The target is an SDR family NAD(P)-dependent oxidoreductase.

Target sequence, possibly a single domain: MTFPVLEGKVAIVTGAPMGMGESTAKLFAEAKAKVVIADFNEEKGCQVAEEIKAAGGEATFVKVDISNSEQVQEMVTFTVETYGKRVATQNMSTVT

Starting nanobody, numbered sequentially: EVQLVESGGGLVQAGGSLRLSCVASGITIMHYIMAWYRQPPGNERDWVATIAADAIRYADSVKGRFTVSRDNAKNTLYLQMNSLEPEDTATYYCWDRFNKIWGQGTLVTVSS

The two are predicted to dock like this:
Amino acid sequence: MTFPVLEGKVAIVTGAPMGMGESTAKLFAEAKAKVVIADFNEEKGCQVAEEIKAAGGEATFVKVDISNSEQVQEMVTFTVETYGKRVATQNMSTVT
Amino acid sequence: EVQLVESGGGLVQAGGSLRLSCVASGITIMHYIMAWYRQPPGNERDWVATIAADAIRYADSVKGRFTVSRDNAKNTLYLQMNSLEPEDTATYYCWDRFNKIWGQGTLVTVSS
């Protein structure tokens, strides 16, 4: 059962290959958001994106150095400028 | 090693079209923020377009005339340039944001 409270939204999730980031990305996808996984770990980030797609959601991966606040801010700014106010961001500090 | 190799430049008359290619190795381009820049003769590099995931943004000067696309099977980024104007004359570069790697560039000359 899905609750499409985020349908039409784009969610940017950092830290998705690790614990709570992965759970958050999947919850956003269950809520019908298009999930953009922005992370350094390409292998695990792509795996999470593929798991979301296999479950019927929408997701993609973009390689970003999430330890670099400038790169994260640039990615968020690019996405907001592209999609406007339909963007929901999950500001997940990197979990070390 | 990440390498980006541009091609497809040449001499074209105003109003014409060209398609530039950027073949990447060492990365999977669909996972990276990629961009096109151009450097007009005697000037600094100017941003043309950026693609990240499904999102594409263009400089105002090229909107409606230029289109970015990818062929993931060929690991290739494209820039389709239509309705070319003499001010589009420049060396065109593809750029990998994460690794900060430029290609060698491909020259486009638009004659009036």

All structures and binding effects described here were inferred by computation, and none was observed.

The first trial put serine in place of the nanobody's Asp54, aspartate in place of Ala55 and phenylalanine in place of Arg97. Asp54 and Arg97 had formed salt bridges with the target's Lys34 and Glu74, while Ala55 lay against Phe78, Thr82 and Tyr83. The variant ranked far lower than the starting design. Asp55 gained a hydrogen bond to the target's Tyr83, but both salt bridges vanished, probably a poor exchange.

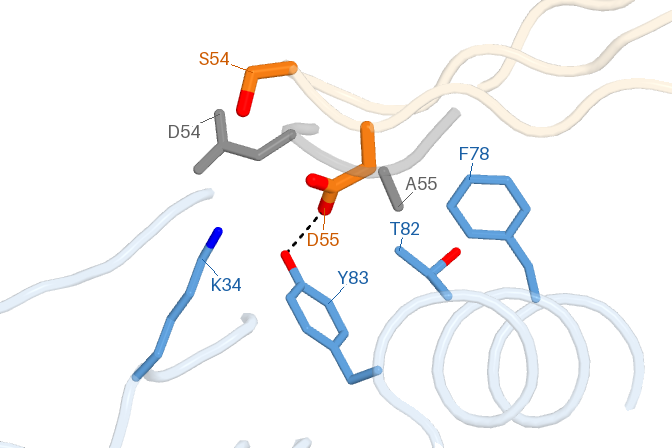
Serine for Asp54 and aspartate for Ala55 near the target's Lys34, Phe78, Thr82 and Tyr83, with old side chains gray, new ones orange and target residues blue. In every panel, a dashed line is a polar contact in that particular model; the discussion ignores those that don't recur across predictions.

Next came tyrosine in place of His31 in CDR1 and histidine in place of Arg97 in CDR3, whose polar partners had been the target's Glu42 and Glu74, respectively. This design ranked lower. Tyr31 kept the packing but lost the hydrogen bond to Glu42, and His97 offered only a hydrogen bond to Glu74. Either loss could have mattered.

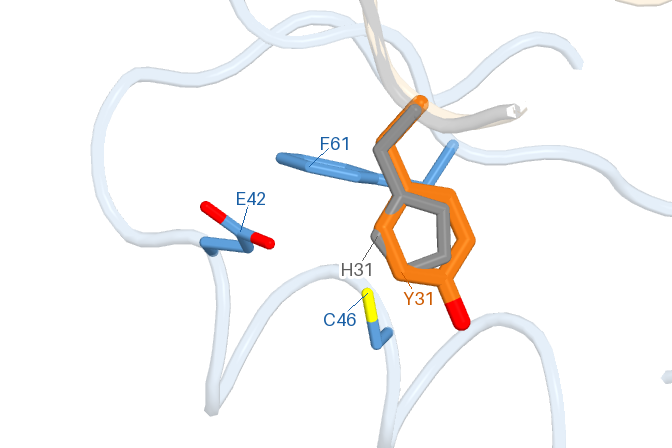
Tyrosine for His31 beside the target's Glu42, Cys46 and Phe61.

The third trial put glycine in place of Ala53, which rested on the target's Thr60, and valine in place of Ile56, which grazed Phe78 and Thr82. It ranked higher and became the incumbent. Neither new residue made much contact, but the nanobody's Ala52 now reached the target's Met75, perhaps because the trimmed CDR2 settled differently.

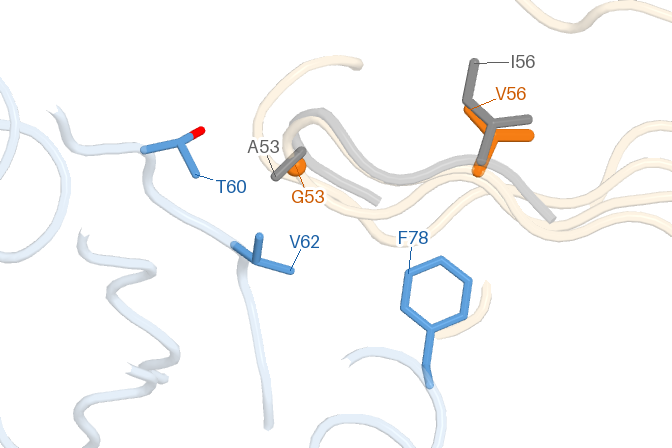
Glycine for Ala53 and valine for Ile56 near the target's Thr60, Val62 and Phe78.

Tyrosine in place of Ala52, arginine in place of Ala55 and leucine in place of Phe98 followed. The alanines had flanked the target's Phe78, and Phe98 had covered Phe40 and the stretch from Lys63 to Asp65. The result ranked far lower. Tyr52 and Arg55 found hydrogen bonds, but Leu98 moved to the target's Gln71, Glu74 and Met75. Abandoning the aromatic ring's patch may have been costly, as may crowding in CDR2.

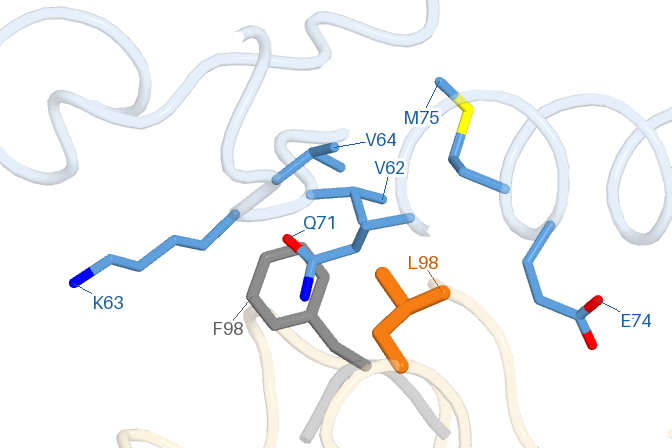
Leucine for Phe98, with the old binder overlaid on the new pose, near the target's Val62, Lys63, Val64, Gln71, Glu74 and Met75.

The fifth trial placed tyrosine in place of Arg97, which touched the target's Gln71 and paired with Glu74. The ranking fell below the incumbent's. Tyr97 lay against Glu74 without a salt bridge, suggesting that the charge was useful in this setting.

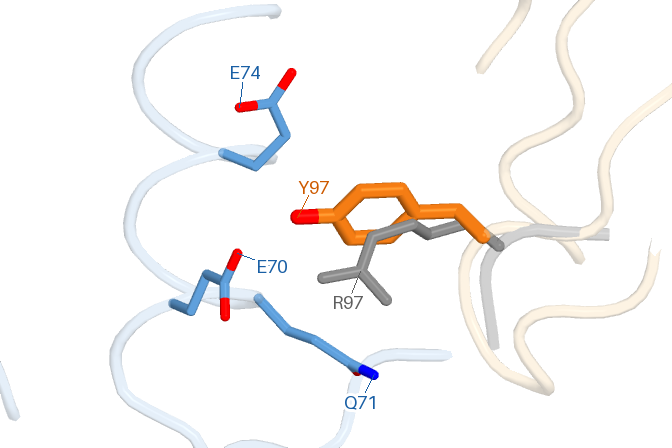
Tyrosine for Arg97 near the target's Glu70, Gln71 and Glu74.

Arginine was then tried in place of Ala52, a neighbour of the target's Met75 and Phe78. It ranked lower. Arg52 reached Val36 and Val62 and hydrogen-bonded to Thr79, but the nanobody's Ala55 lost Thr82 and Tyr83. The long side chain may have displaced the rest of its loop.

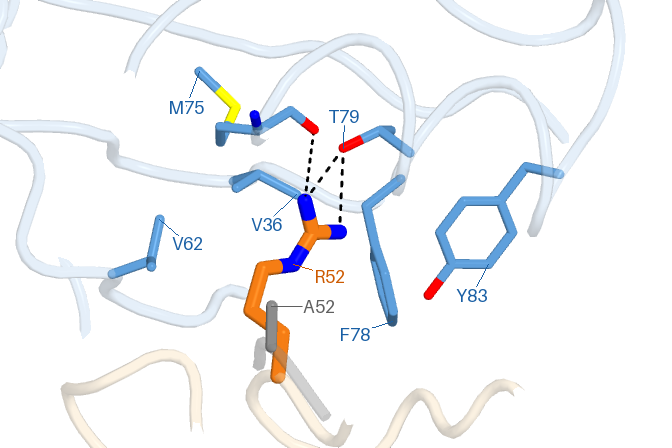
Arginine for Ala52 among the target's Val36, Val62, Met75, Phe78, Thr79 and Tyr83.

The seventh trial swapped charges in CDR2, with arginine in place of Asp54 and aspartate in place of Arg57, the salt-bridge partners of the target's Lys34 and Glu81. The variant ranked far lower. Arg54 found the target's Glu58, but Asp57 sat close to Glu81, where like charges probably repelled.

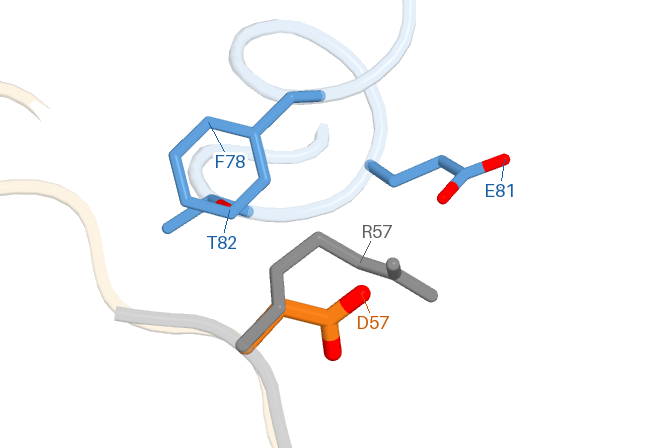
Aspartate for Arg57 beside the target's Phe78, Glu81 and Thr82.

Then came arginine in place of Met30, isoleucine in place of Ala52 and alanine in place of Gly53. Met30 and Gly53 had only brushed the target, while Ala52 met its Met75 and Phe78. The design ranked about level with the incumbent, which was retained. Arg30 stayed peripheral, Ile52 added the target's Val62 and Ala53 regained Thr60. Ala55's loss of Thr82 and Tyr83 may have offset these gains.

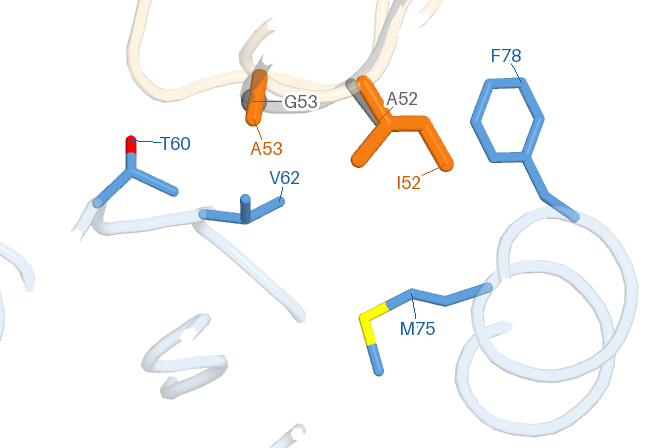
Isoleucine for Ala52 and alanine for Gly53 near the target's Thr60, Val62, Met75 and Phe78.

The ninth trial combined lysine in place of Tyr32, proline in place of Gly53 and tyrosine in place of Arg97. Tyr32 had hydrogen-bonded to the target's Glu42, Gly53 had skimmed Thr60 and Val62, and Arg97 had paired with Glu74. This combination ranked far lower. Pro53 touched Val62, but the salt bridge went, Lys32 found no stable partner and the nanobody's His31 also lost its bond to Glu42. A positive charge apparently could not stand in for a well-placed hydroxyl.

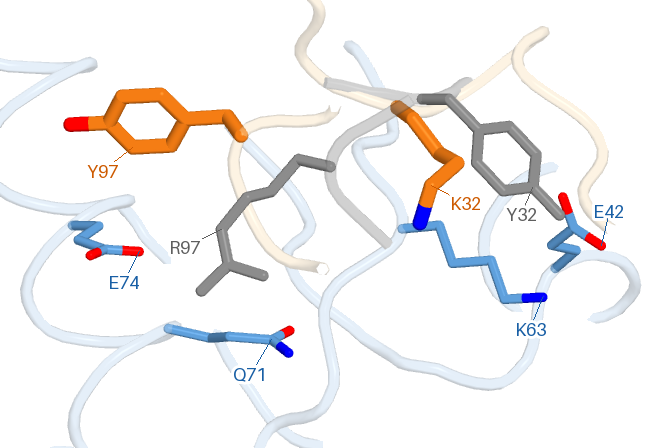
Lysine for Tyr32 and tyrosine for Arg97 with the target's Glu42, Lys63, Gln71 and Glu74.

Serine in place of Ile33 and histidine in place of Ala55 altered residues that lay against the target's Val62 and Phe78, respectively. The pair ranked far lower. Ser33 scarcely reached Val62, and His55 kept Thr82 and Tyr83 but lost Phe78, so weaker hydrophobic packing was a likely cause.

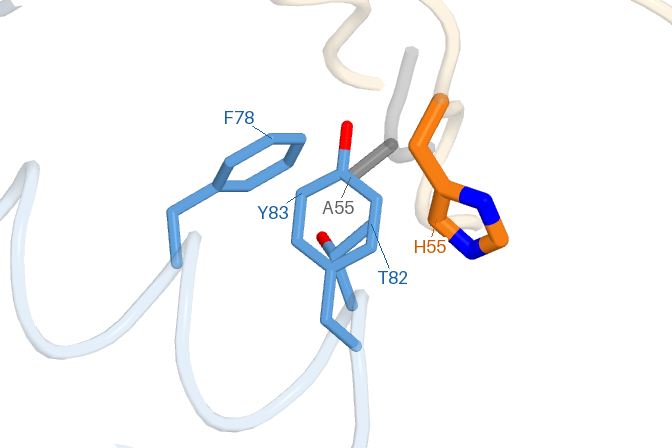
Histidine for Ala55 near the target's Phe78, Thr82 and Tyr83.

The eleventh trial put threonine in place of Tyr32, histidine in place of Ile51 and leucine in place of Gly53. Tyr32 had engaged the target's Glu42 and Lys63, while the other two made only glancing contact. The ranking dropped far below the incumbent's. Leu53 reached the target's Val62, Phe78, Thr79 and Tyr83, but the pose shifted, His51 had no stable partner and Thr32 lost the tyrosine's contacts. The added bulk may have levered the nanobody out of position.

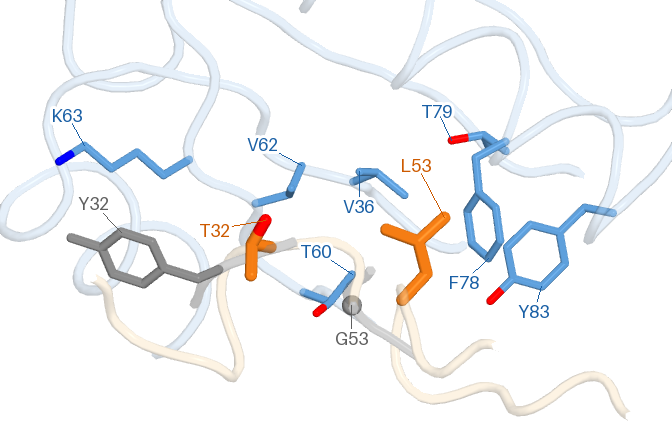
Leucine for Gly53 and threonine for Tyr32 with the target's Val36, Thr60, Val62, Lys63, Phe78, Thr79 and Tyr83.

Isoleucine was next tested in place of Arg57, which lay along the target's Phe78, Glu81 and Thr82 and paired with the glutamate. It ranked far lower. Ile57 kept only Phe78, presumably lacking both the reach and the charge of arginine.

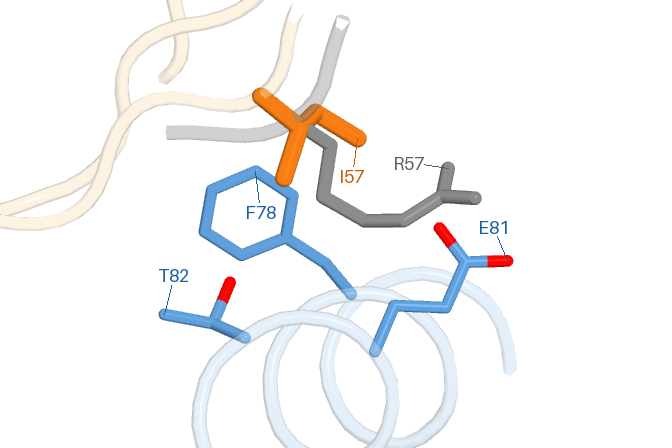
Isoleucine for Arg57 beside the target's Phe78, Glu81 and Thr82.

The thirteenth trial joined methionine in place of Ile33, arginine in place of Ala52 and tyrosine in place of Arg97. The old residues had contacted the target's Val62, its Met75 and Phe78, and its Gln71 and Glu74, respectively. The variant ranked higher and became the incumbent, although Arg52 and Tyr97 had each ranked lower alone. Met33 extended to the target's Glu74, Met75 and Phe78, while Arg52 covered Val62. In CDR3, Phe98 gained a backbone hydrogen bond to the target's Gln71, and Lys100 took over the salt bridge to Glu74. The changes seemed to compensate for one another, though Met33 was never tested by itself.

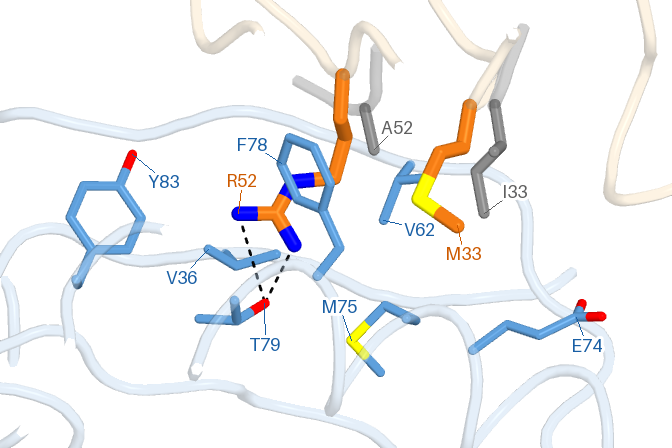
Methionine for Ile33 and arginine for Ala52 among the target's Val36, Val62, Glu74, Met75, Phe78, Thr79 and Tyr83.

Glutamate in place of Tyr32 was then paired with alanine in place of Val56. Tyr32 had still engaged the target's Glu42 and Lys63, whereas Val56 only grazed Phe78. This design ranked far lower. Ala56 remained marginal, but Glu32 lost the tyrosine's contacts and brought a negative charge near Glu42, the likelier cause.

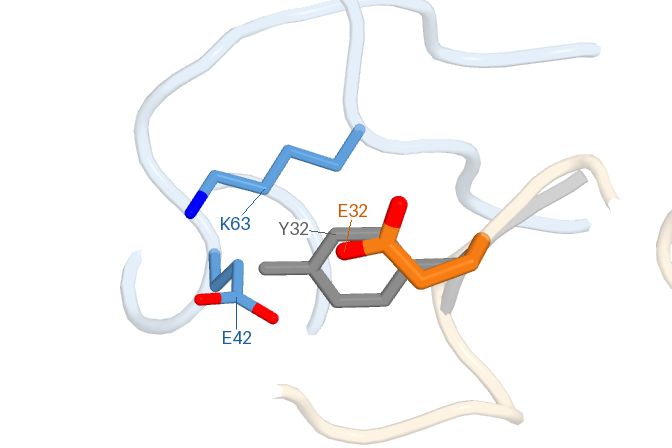
Glutamate for Tyr32 near the target's Glu42 and Lys63.

The fifteenth trial put valine in place of Arg57, still the partner of the target's Glu81. It ranked lower. Val57 preserved contact with Phe78, Glu81 and Thr82, which pointed to the missing salt bridge as the cost.

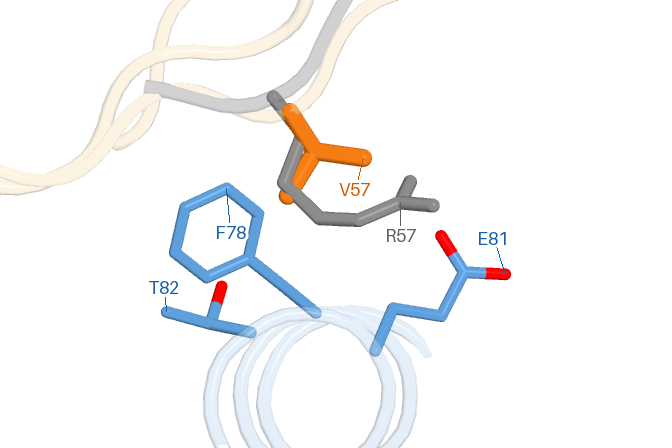
Valine for Arg57 beside the target's Phe78, Glu81 and Thr82.

Alanine was then tried in place of Gly53, which only brushed the target's Thr60. The design ranked higher and became the incumbent. The restored methyl group rested on Thr60, the nanobody's Asp54 hydrogen-bonded to the target's Tyr83, and Arg52 bonded to the backbone of Met75. Alanine may have steadied the loop, so the third trial had not shown a general preference for glycine.

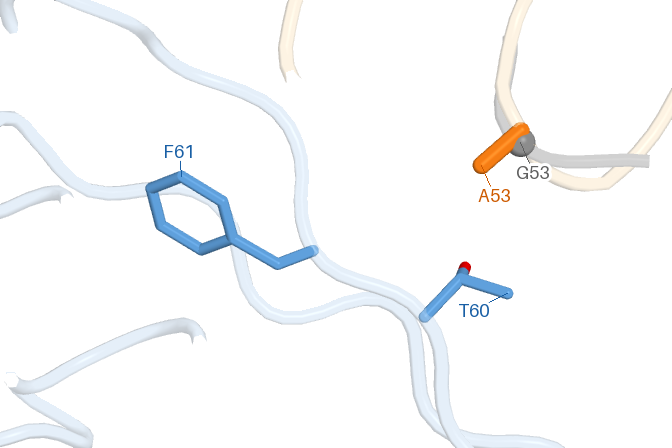
Alanine for Gly53 near the target's Thr60 and Phe61.

That design was the best overall. It carried Met33, Arg52, Val56 and Tyr97, ranked far higher than the start and had a confidently predicted interface.

Final sequence: EVQLVESGGGLVQAGGSLRLSCVASGITIMHYMMAWYRQPPGNERDWVATIRADAVRYADSVKGRFTVSRDNAKNTLYLQMNSLEPEDTATYYCWDYFNKIWGQGTLVTVSS

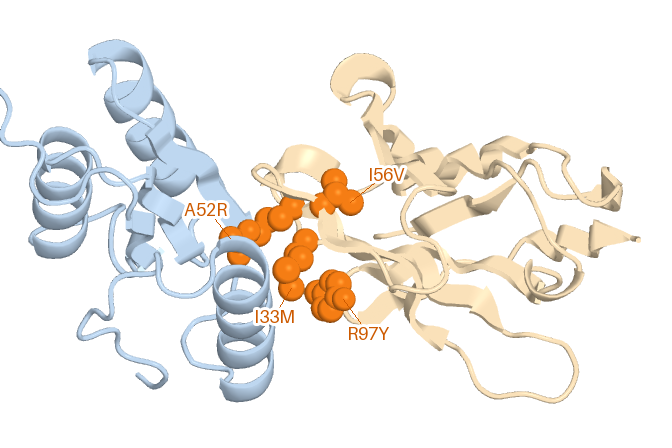
The final complex, with the target pale blue, the nanobody pale orange and side chains that differ from the start as orange spheres.

For this target, the predictions favor a binder that covers the hydrophobic surface of Val62, Met75 and Phe78 and supplies polar partners to the surrounding glutamates. On the nanobody, that means hydrogen-bonding rings at His31 and Tyr32 for the target's Glu42, a long positive side chain at 57 for Glu81, and a positive partner for Glu74, from either Arg97 or Lys100. The best design also kept aromatic Phe98 against the target's Phe40 and Lys63 to Asp65, and small residues at 53 and 55. Long, flexible Met33 and Arg52 were favored together with Tyr97, and are best treated as a set. The predictions argue against negative charges facing Glu42 or Glu81, a small polar residue at 33 and bulk at 53 or 55, although each was tested only alongside other changes.